# Fitting a minibinder to a DUF6514 family protein

The starting design is a 94-residue minibinder that lays its fourth strand alongside a strand of its target, a DUF6514 family protein from Cellulosilyticum. Every verdict on binding here comes from a prediction, and the structures too are computed rather than measured.

Target sequence: MTIEKVLVGKNDLPLGTVNYYMIKKLGYYGEDFYGVEVAESSSDQMTSHIEYFSENAAEANELVTALYKNSVSGVHLQEVIDELIH

Starting design: MSDFIWDIDVEKEEDGSLDAEIDVESEEKGVKAYVFVYLPFDKDKNELKKDQAIISIEADFDEGVSEEERKKIIEEILEKIEELVENGEIPKFN

Co-folded model of the target and the binder:
């Protein structure tokens, strides 16, 4: 399986970088399925927080843009998406 | 031997939907990941909505694992997760 991802924004911090991606994979029926990735690198750890949640590219793009503009941490990603879509 | 160690815990919700919590690790690849899979229930068809699975991954990588390798590792994890969902093997783990 090949993941496609597009960098939406990048926050350079003194101790590390946070990258915000809109991501896409194939869904169960071969349709495009979208999500977000928040990739955080620090001095001693690299962590990716990923959630695939939507067939709607515009919904994923709006969310990842909001995460980037508000500098949302990856540890809050699942919580944010759960409240948005539930 | 598999490159990954898998620990899968599945819980059925009262509405028929299904939560799977999956710990994945490989010392060789330098990764520890927690995966959450949510399968909604279709009340009209009385079945899980495999096409609307929500997949969440938190992956911690050792220092020195390149961006290209991290992407490849996540692709491998996702391929296995979707195989388990497609084949119905996630409902077999308790």
């Amino acid at each position: 399986m090949t993941i496609e991802k597009v960098l939406v924004g990048k926050n350079d911090l003194p101790l590390g970088t946070v990258n915000y991606y809109m991501i896409k994979k194939l869904g169960y029926y071969g349709e495009d399925f979208y999500g977000v990735e928040v990739a955080e690198s620090s001095s001693d750890q690299m962590t990716s927080h990923i959630e695939y949640f939507s067939e709607n590219a515009a919904e994923a793009n709006e969310l990842v843009t909001a995460l980037y503009k508000n500098s949302v941490s990856g540890v809050h990603l699942q919580e944010v998406i759960d409240e948005l879509i539930h | 031997m598999s490159d990954f160690i898998w620990d899968i815990d599945v819980e059925k919700e009262e509405d028929g939907s299904l939560d799977a919590e999956i710990d994945v690790e490989s010392e060789e690849k330098g990764v520890k990941a927690y995966v959450f899979v949510y399968l909604p229930f279709d009340k009209d068809k009385n079945e899980l909505k495999k096409d609307q699975a929500i997949i969440s991954i938190e992956a911690d990588f050792d220092e020195g694992v390149s961006e290209e390798e991290r992407k490849k590792i996540i692709e491998e994890i996702l391929e296995k997760i979707e195989e388990l969902v497609e084949n119905g093997e996630i409902p077999k783990f308790n």

Binder residues I55, I57, A59 and F61 form backbone hydrogen bonds with target Y52, I50, S48 and M46, respectively. The binder's first helix covers target M1 to I3, and a loop meets target Y28 and Y29. Below, residues belong to the binder unless marked as the target's, and "the reference" is the best design so far.

## Variant 1

Q: In the binder's sheet, F36 grazes target Q78, S56 rests against target E51, and I57 pairs with target I50. Would F36L/S56P/I57L be predicted to hold more firmly?

A: No, far less firmly, and no reliable bound arrangement emerges. Proline, which fits poorly within strands, is the likeliest cause, though it is not tested alone.

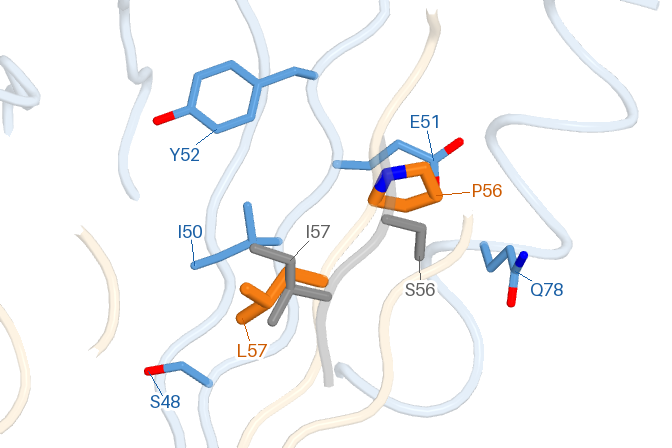
I57L and S56P are overlaid on the reference pose near target I50, E51 and Y52, with old side chains gray, new ones orange and target residues blue. The close-ups each come from a single predicted structure, whose polar contacts are dashed; the text goes by what most predictions agree on, which may be fewer bonds.

## Variant 2

Q: I57 pairs with target I50, while loop residue E63 and helix residue E79 brush target S43 and M1, respectively. What affinity change is expected for I57P/E63A/E79F?

A: A large decrease, with no dependable placement on the target. Proline lacks the backbone NH used in strand pairing, which probably explains much of the loss.

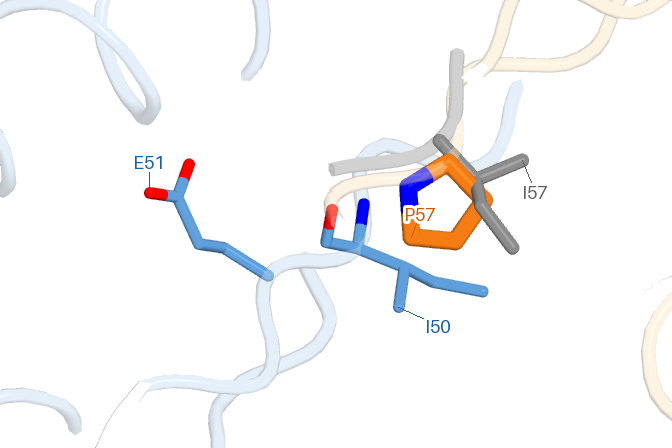
I57P is overlaid on the reference pose beside target I50 and E51.

## Variant 3

Q: Loop residue K50 skims target Y28, strand residue E58 lies against target H49, and loop residue G64 has no lasting partner. How does K50I/E58S/G64N compare with the reference in predicted affinity?

A: It falls far short, and its position on the target is uncertain. Losing the histidine contact or glycine's flexibility could be responsible.

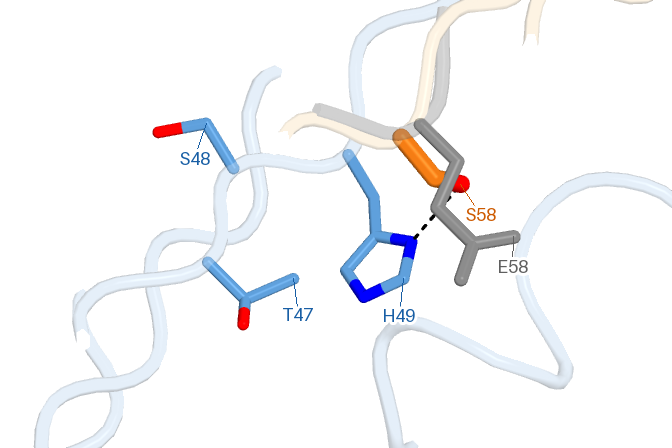
E58S is shown with target T47, S48 and H49.

## Variant 4

Q: Strand residue F61 pairs with and leans on target M46, E63 brushes target S43, and helix residue I74 touches target I3 and I50. Does F61Y/E63S/I74V hurt modelled binding?

A: No, it is essentially unchanged, so the reference stays. Y61 and V74 keep those contacts, plausibly because they remain aromatic and branched, respectively. S63 grazes target D44.

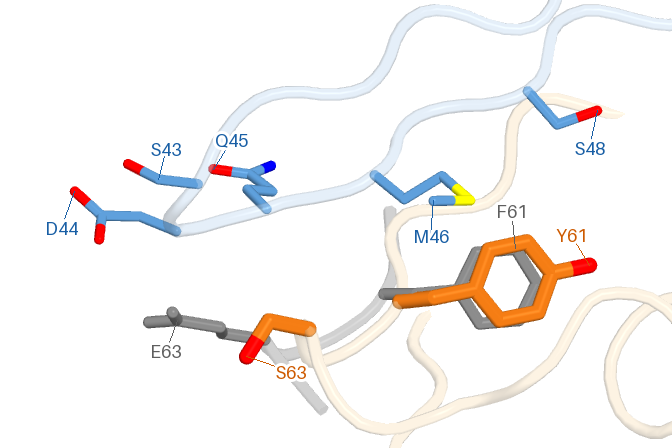
F61Y and E63S appear near target S43, D44 and M46.

## Variant 5

Q: Helix residue R70 rests on target M46. Does R70H weaken or strengthen the predicted grip?

A: Neither, and it is not kept. Histidine meets the same methionine, suggesting that this contact does not require arginine's charge.

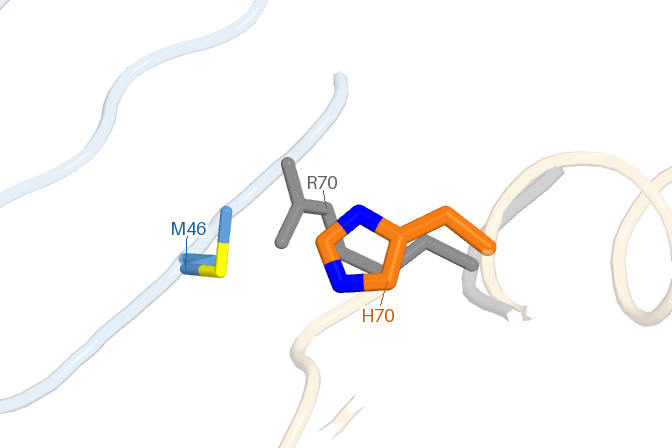
R70H is shown beside target M46.

## Variant 6

Q: S56 and E58 lie against target E51 and H49, respectively, and helix residue L78 nestles among target M1, I3 and Y52. Does S56I/E58T/L78I raise computed binding?

A: It doesn't; it lowers it sharply. I56 adds target Q78 and T58 hydrogen-bonds to target H49, but I78 trades target I3 for K25. I74 also loses target I3, so poorer hydrophobic packing may outweigh the gains.

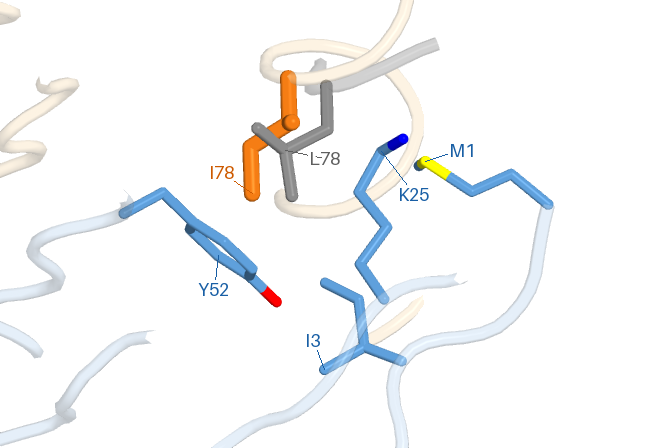
L78I appears among target M1, I3, K25 and Y52.

## Variant 7

Q: Strand residue A59 pairs with target S48. With A59Q, would the binder be expected to hold more firmly?

A: No, much less firmly. Glutamine keeps the pairing and adds a hydrogen bond and packing with target S48, so the contacts don't explain the loss. Perhaps the space favors a small side chain.

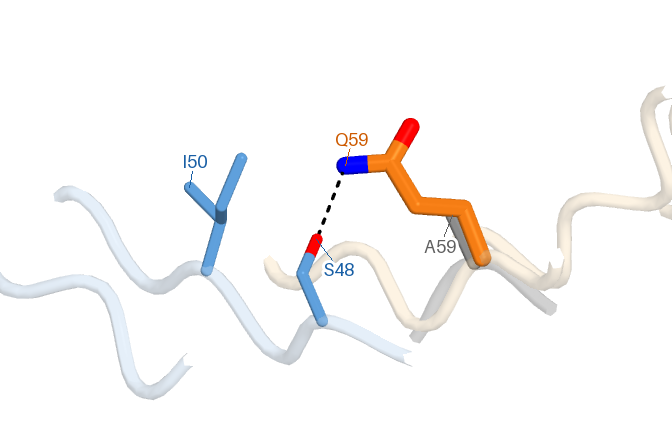
A59Q is shown with target S48 and I50.

## Variant 8

Q: Strand residue D60 hydrogen-bonds to target Q45 and T47, E63 brushes target S43, and helix residue E86 touches target Y28. What is the expected affinity change for D60N/E63K/E86A?

A: An increase, making this the reference. K63 hydrogen-bonds to the backbone of target S42 and lies against target S43 and D44. N60 keeps only target T47, and A86 still meets target Y28. Shedding negative charge may suit this acidic target, though no replacement can be credited alone.

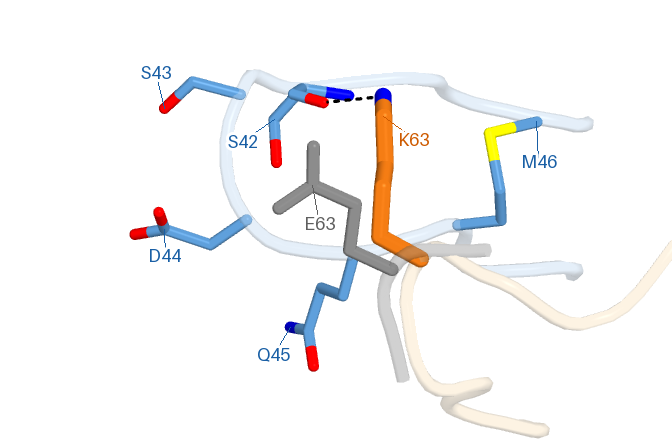
E63K appears beside target S42, S43 and D44.

## Variant 9

Q: F36 grazes target Q78, loop residue Q52 skims target E55, and helix residue E82 touches target M1 and salt-bridges target K25. How does F36H/Q52K/E82D compare in predicted affinity?

A: It outperforms the reference and replaces it. K52 forms a salt bridge with target E55, H36 stays peripheral, and D82 only brushes target M1 and Y28. E79 and V85 settle against those two residues, respectively. The new charge pair or the altered helix packing could account for the gain.

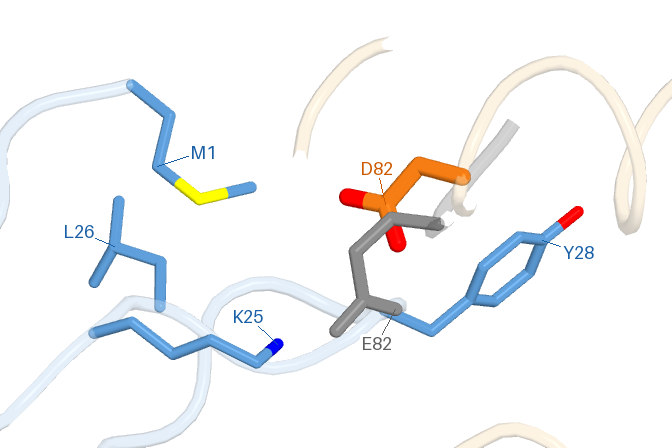
E82D is shown near target M1, K25 and Y28.

## Variant 10

Q: Helix residue E75 covers target M1, T2 and I3, hydrogen-bonding to the backbone of the last. Does E75Q hurt predicted binding?

A: No, it stays about level, and the reference stands. Glutamine keeps only the bond and packing with target I3, suggesting that the other two contacts are dispensable.

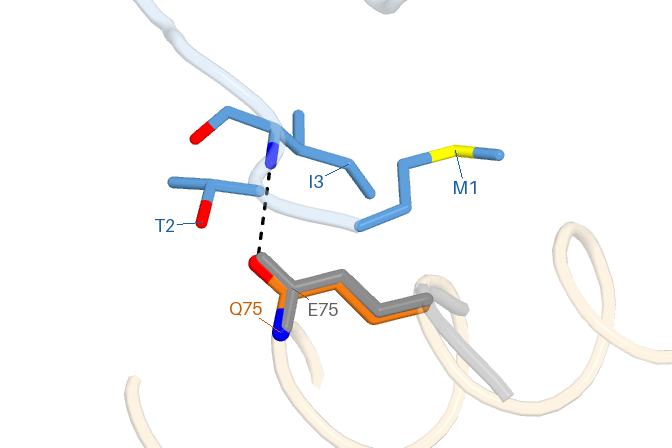
E75Q appears with target M1, T2 and I3.

## Variant 11

Q: H36 grazes target Q78, I57 pairs with and touches target I50, and L78 contacts target M1, I3, K25 and Y52. Does H36S/I57L/L78M weaken or strengthen the modelled grip?

A: It weakens it. S36 and L57 keep their partners, but M78 loses target M1 and I54 loses target F53, although D82 gains a salt bridge with target K25. The reshaped hydrophobic side chains may fit less snugly.

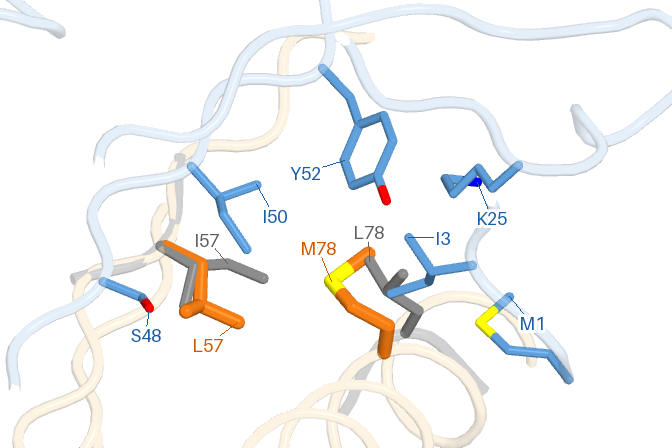
L78M and I57L are shown with target M1, I3, I50 and Y52.

## Variant 12

Q: Loop residue K50 now rests against target Y28. Does K50V raise predicted binding?

A: It does, and this becomes the reference. Valine keeps the contact, and D82 also settles against target Y28. A compact nonpolar side chain may suit the ring better than a flexible, charged one. Isoleucine here accompanied a loss in variant 3, but alongside two other replacements.

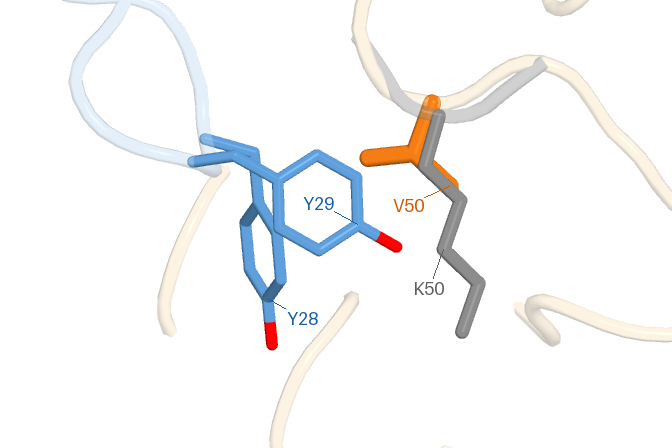
K50V appears beside target Y28 and Y29.

## Variant 13

Q: Loop residue D51 touches target Y29 near the like-charged target E31, I57 pairs with target I50, and N60 hydrogen-bonds to target T47. Would D51G/I57Y/N60T give a firmer predicted hold?

A: No, a far looser one. Y57 and T60 keep those bonds, but G51 only skims target F33 and E55, and V50, I54 and K71 lose packing with target Y28, F53 and I3, respectively. A floppier loop or the bulky tyrosine may unsettle the fit.

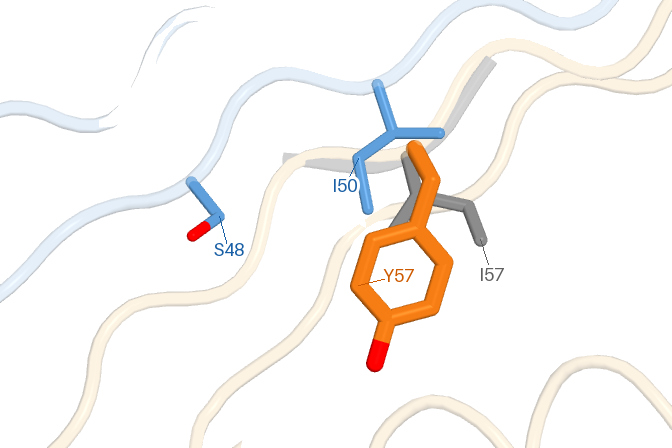
I57Y is shown with target S48 and I50.

## Variant 14

Q: Loop residue A53 brushes target F33 and Y52, S56 hydrogen-bonds to target E51, and E79 bonds to the backbone of target M1. What affinity change is expected for A53I/S56Y/E79W?

A: A decrease. I53 meets target F33 and Y56 hydrogen-bonds to target H49, but W79 scarcely reaches target M1, and K52 loses its salt bridge. The added bulk seemingly fails to repay the lost polar contacts.

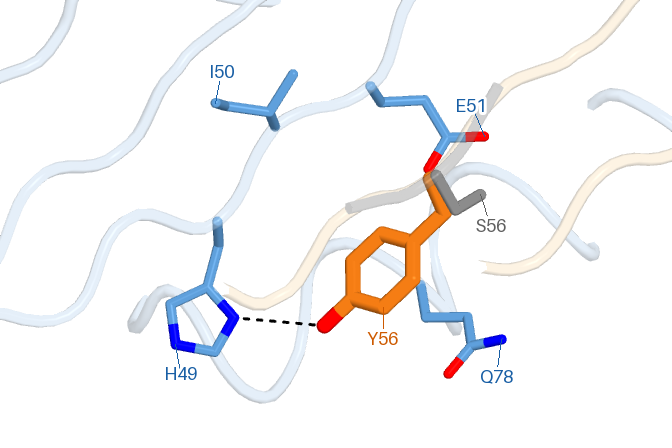
S56Y appears near target H49, E51 and Q78.

## Variant 15

Q: Helix residue I74 touches both target I3 and I50. How does I74L compare with the reference in computed affinity?

A: It falls short. Leucine keeps only target I50, and V50 loses target Y28. Valine kept both partners in variant 4, so branching close to the backbone probably matters here.

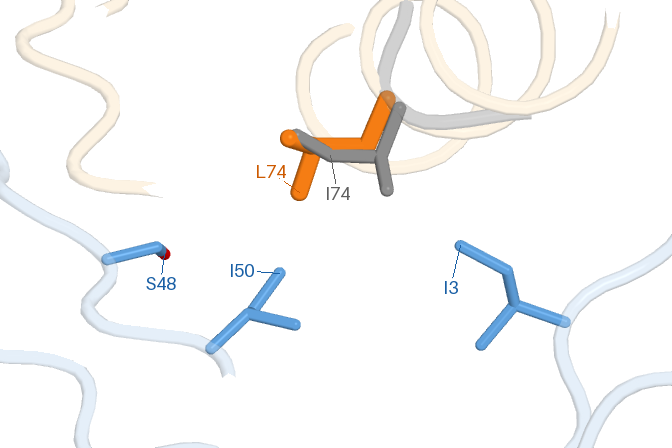
I74L is shown with target I3, S48 and I50.

## Variant 16

Q: I5, in the first strand, has no steady target partner, A53 brushes target F33 and Y52, and D82 leans on target Y28. Does I5K/A53F/D82E hurt predicted binding?

A: Yes, it does. E82 regains target M1 and the salt bridge with target K25, but the new lysine finds no partner and the phenylalanine merely grazes target Y28 and F33. V50 loses target Y28, and K63 and E79 each lose a hydrogen bond, which may explain the decline.

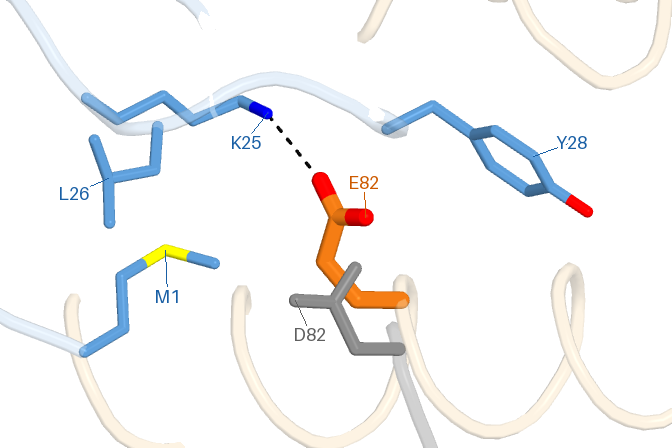
D82E appears near target M1, K25 and Y28.

## What this target wants

The best design is variant 12, which carries F36H/K50V/Q52K/D60N/E63K/E82D/E86A and is predicted to bind far better than the start.

Final design: MSDFIWDIDVEKEEDGSLDAEIDVESEEKGVKAYVHVYLPFDKDKNELKVDKAIISIEANFDKGVSEEERKKIIEEILEKIDELVANGEIPKFN

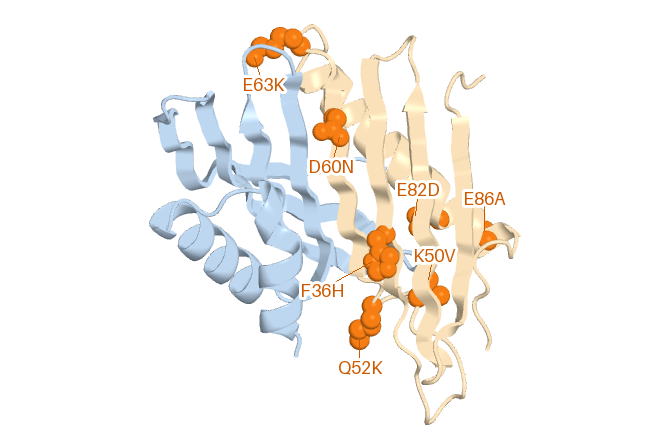
The final complex shows the target in pale blue and the binder in pale orange, with side chains that differ from the start as orange spheres.

The predictions favor unbroken strand pairing through I55, I57, A59 and F61, with a small side chain at 59 and an aromatic one retained at 61. On the helix, they favor isoleucine or valine at 74 and leucine at 78, covering target I3 and its hydrophobic neighbors. Around the edges, they favor valine at 50 against target Y28 and, less certainly, lysines at 52 and 63 near target E55 and D44.

They disfavor proline in the pairing strand, glutamine at 59 and leucine at 74. Every variant replacing S56, I57 or L78 also fares worse, though always with other replacements present. An extra hydrogen bond or a salt bridge to target K25 does not ensure better predicted binding, so the safer course is to preserve the central packing and adjust the loops around it.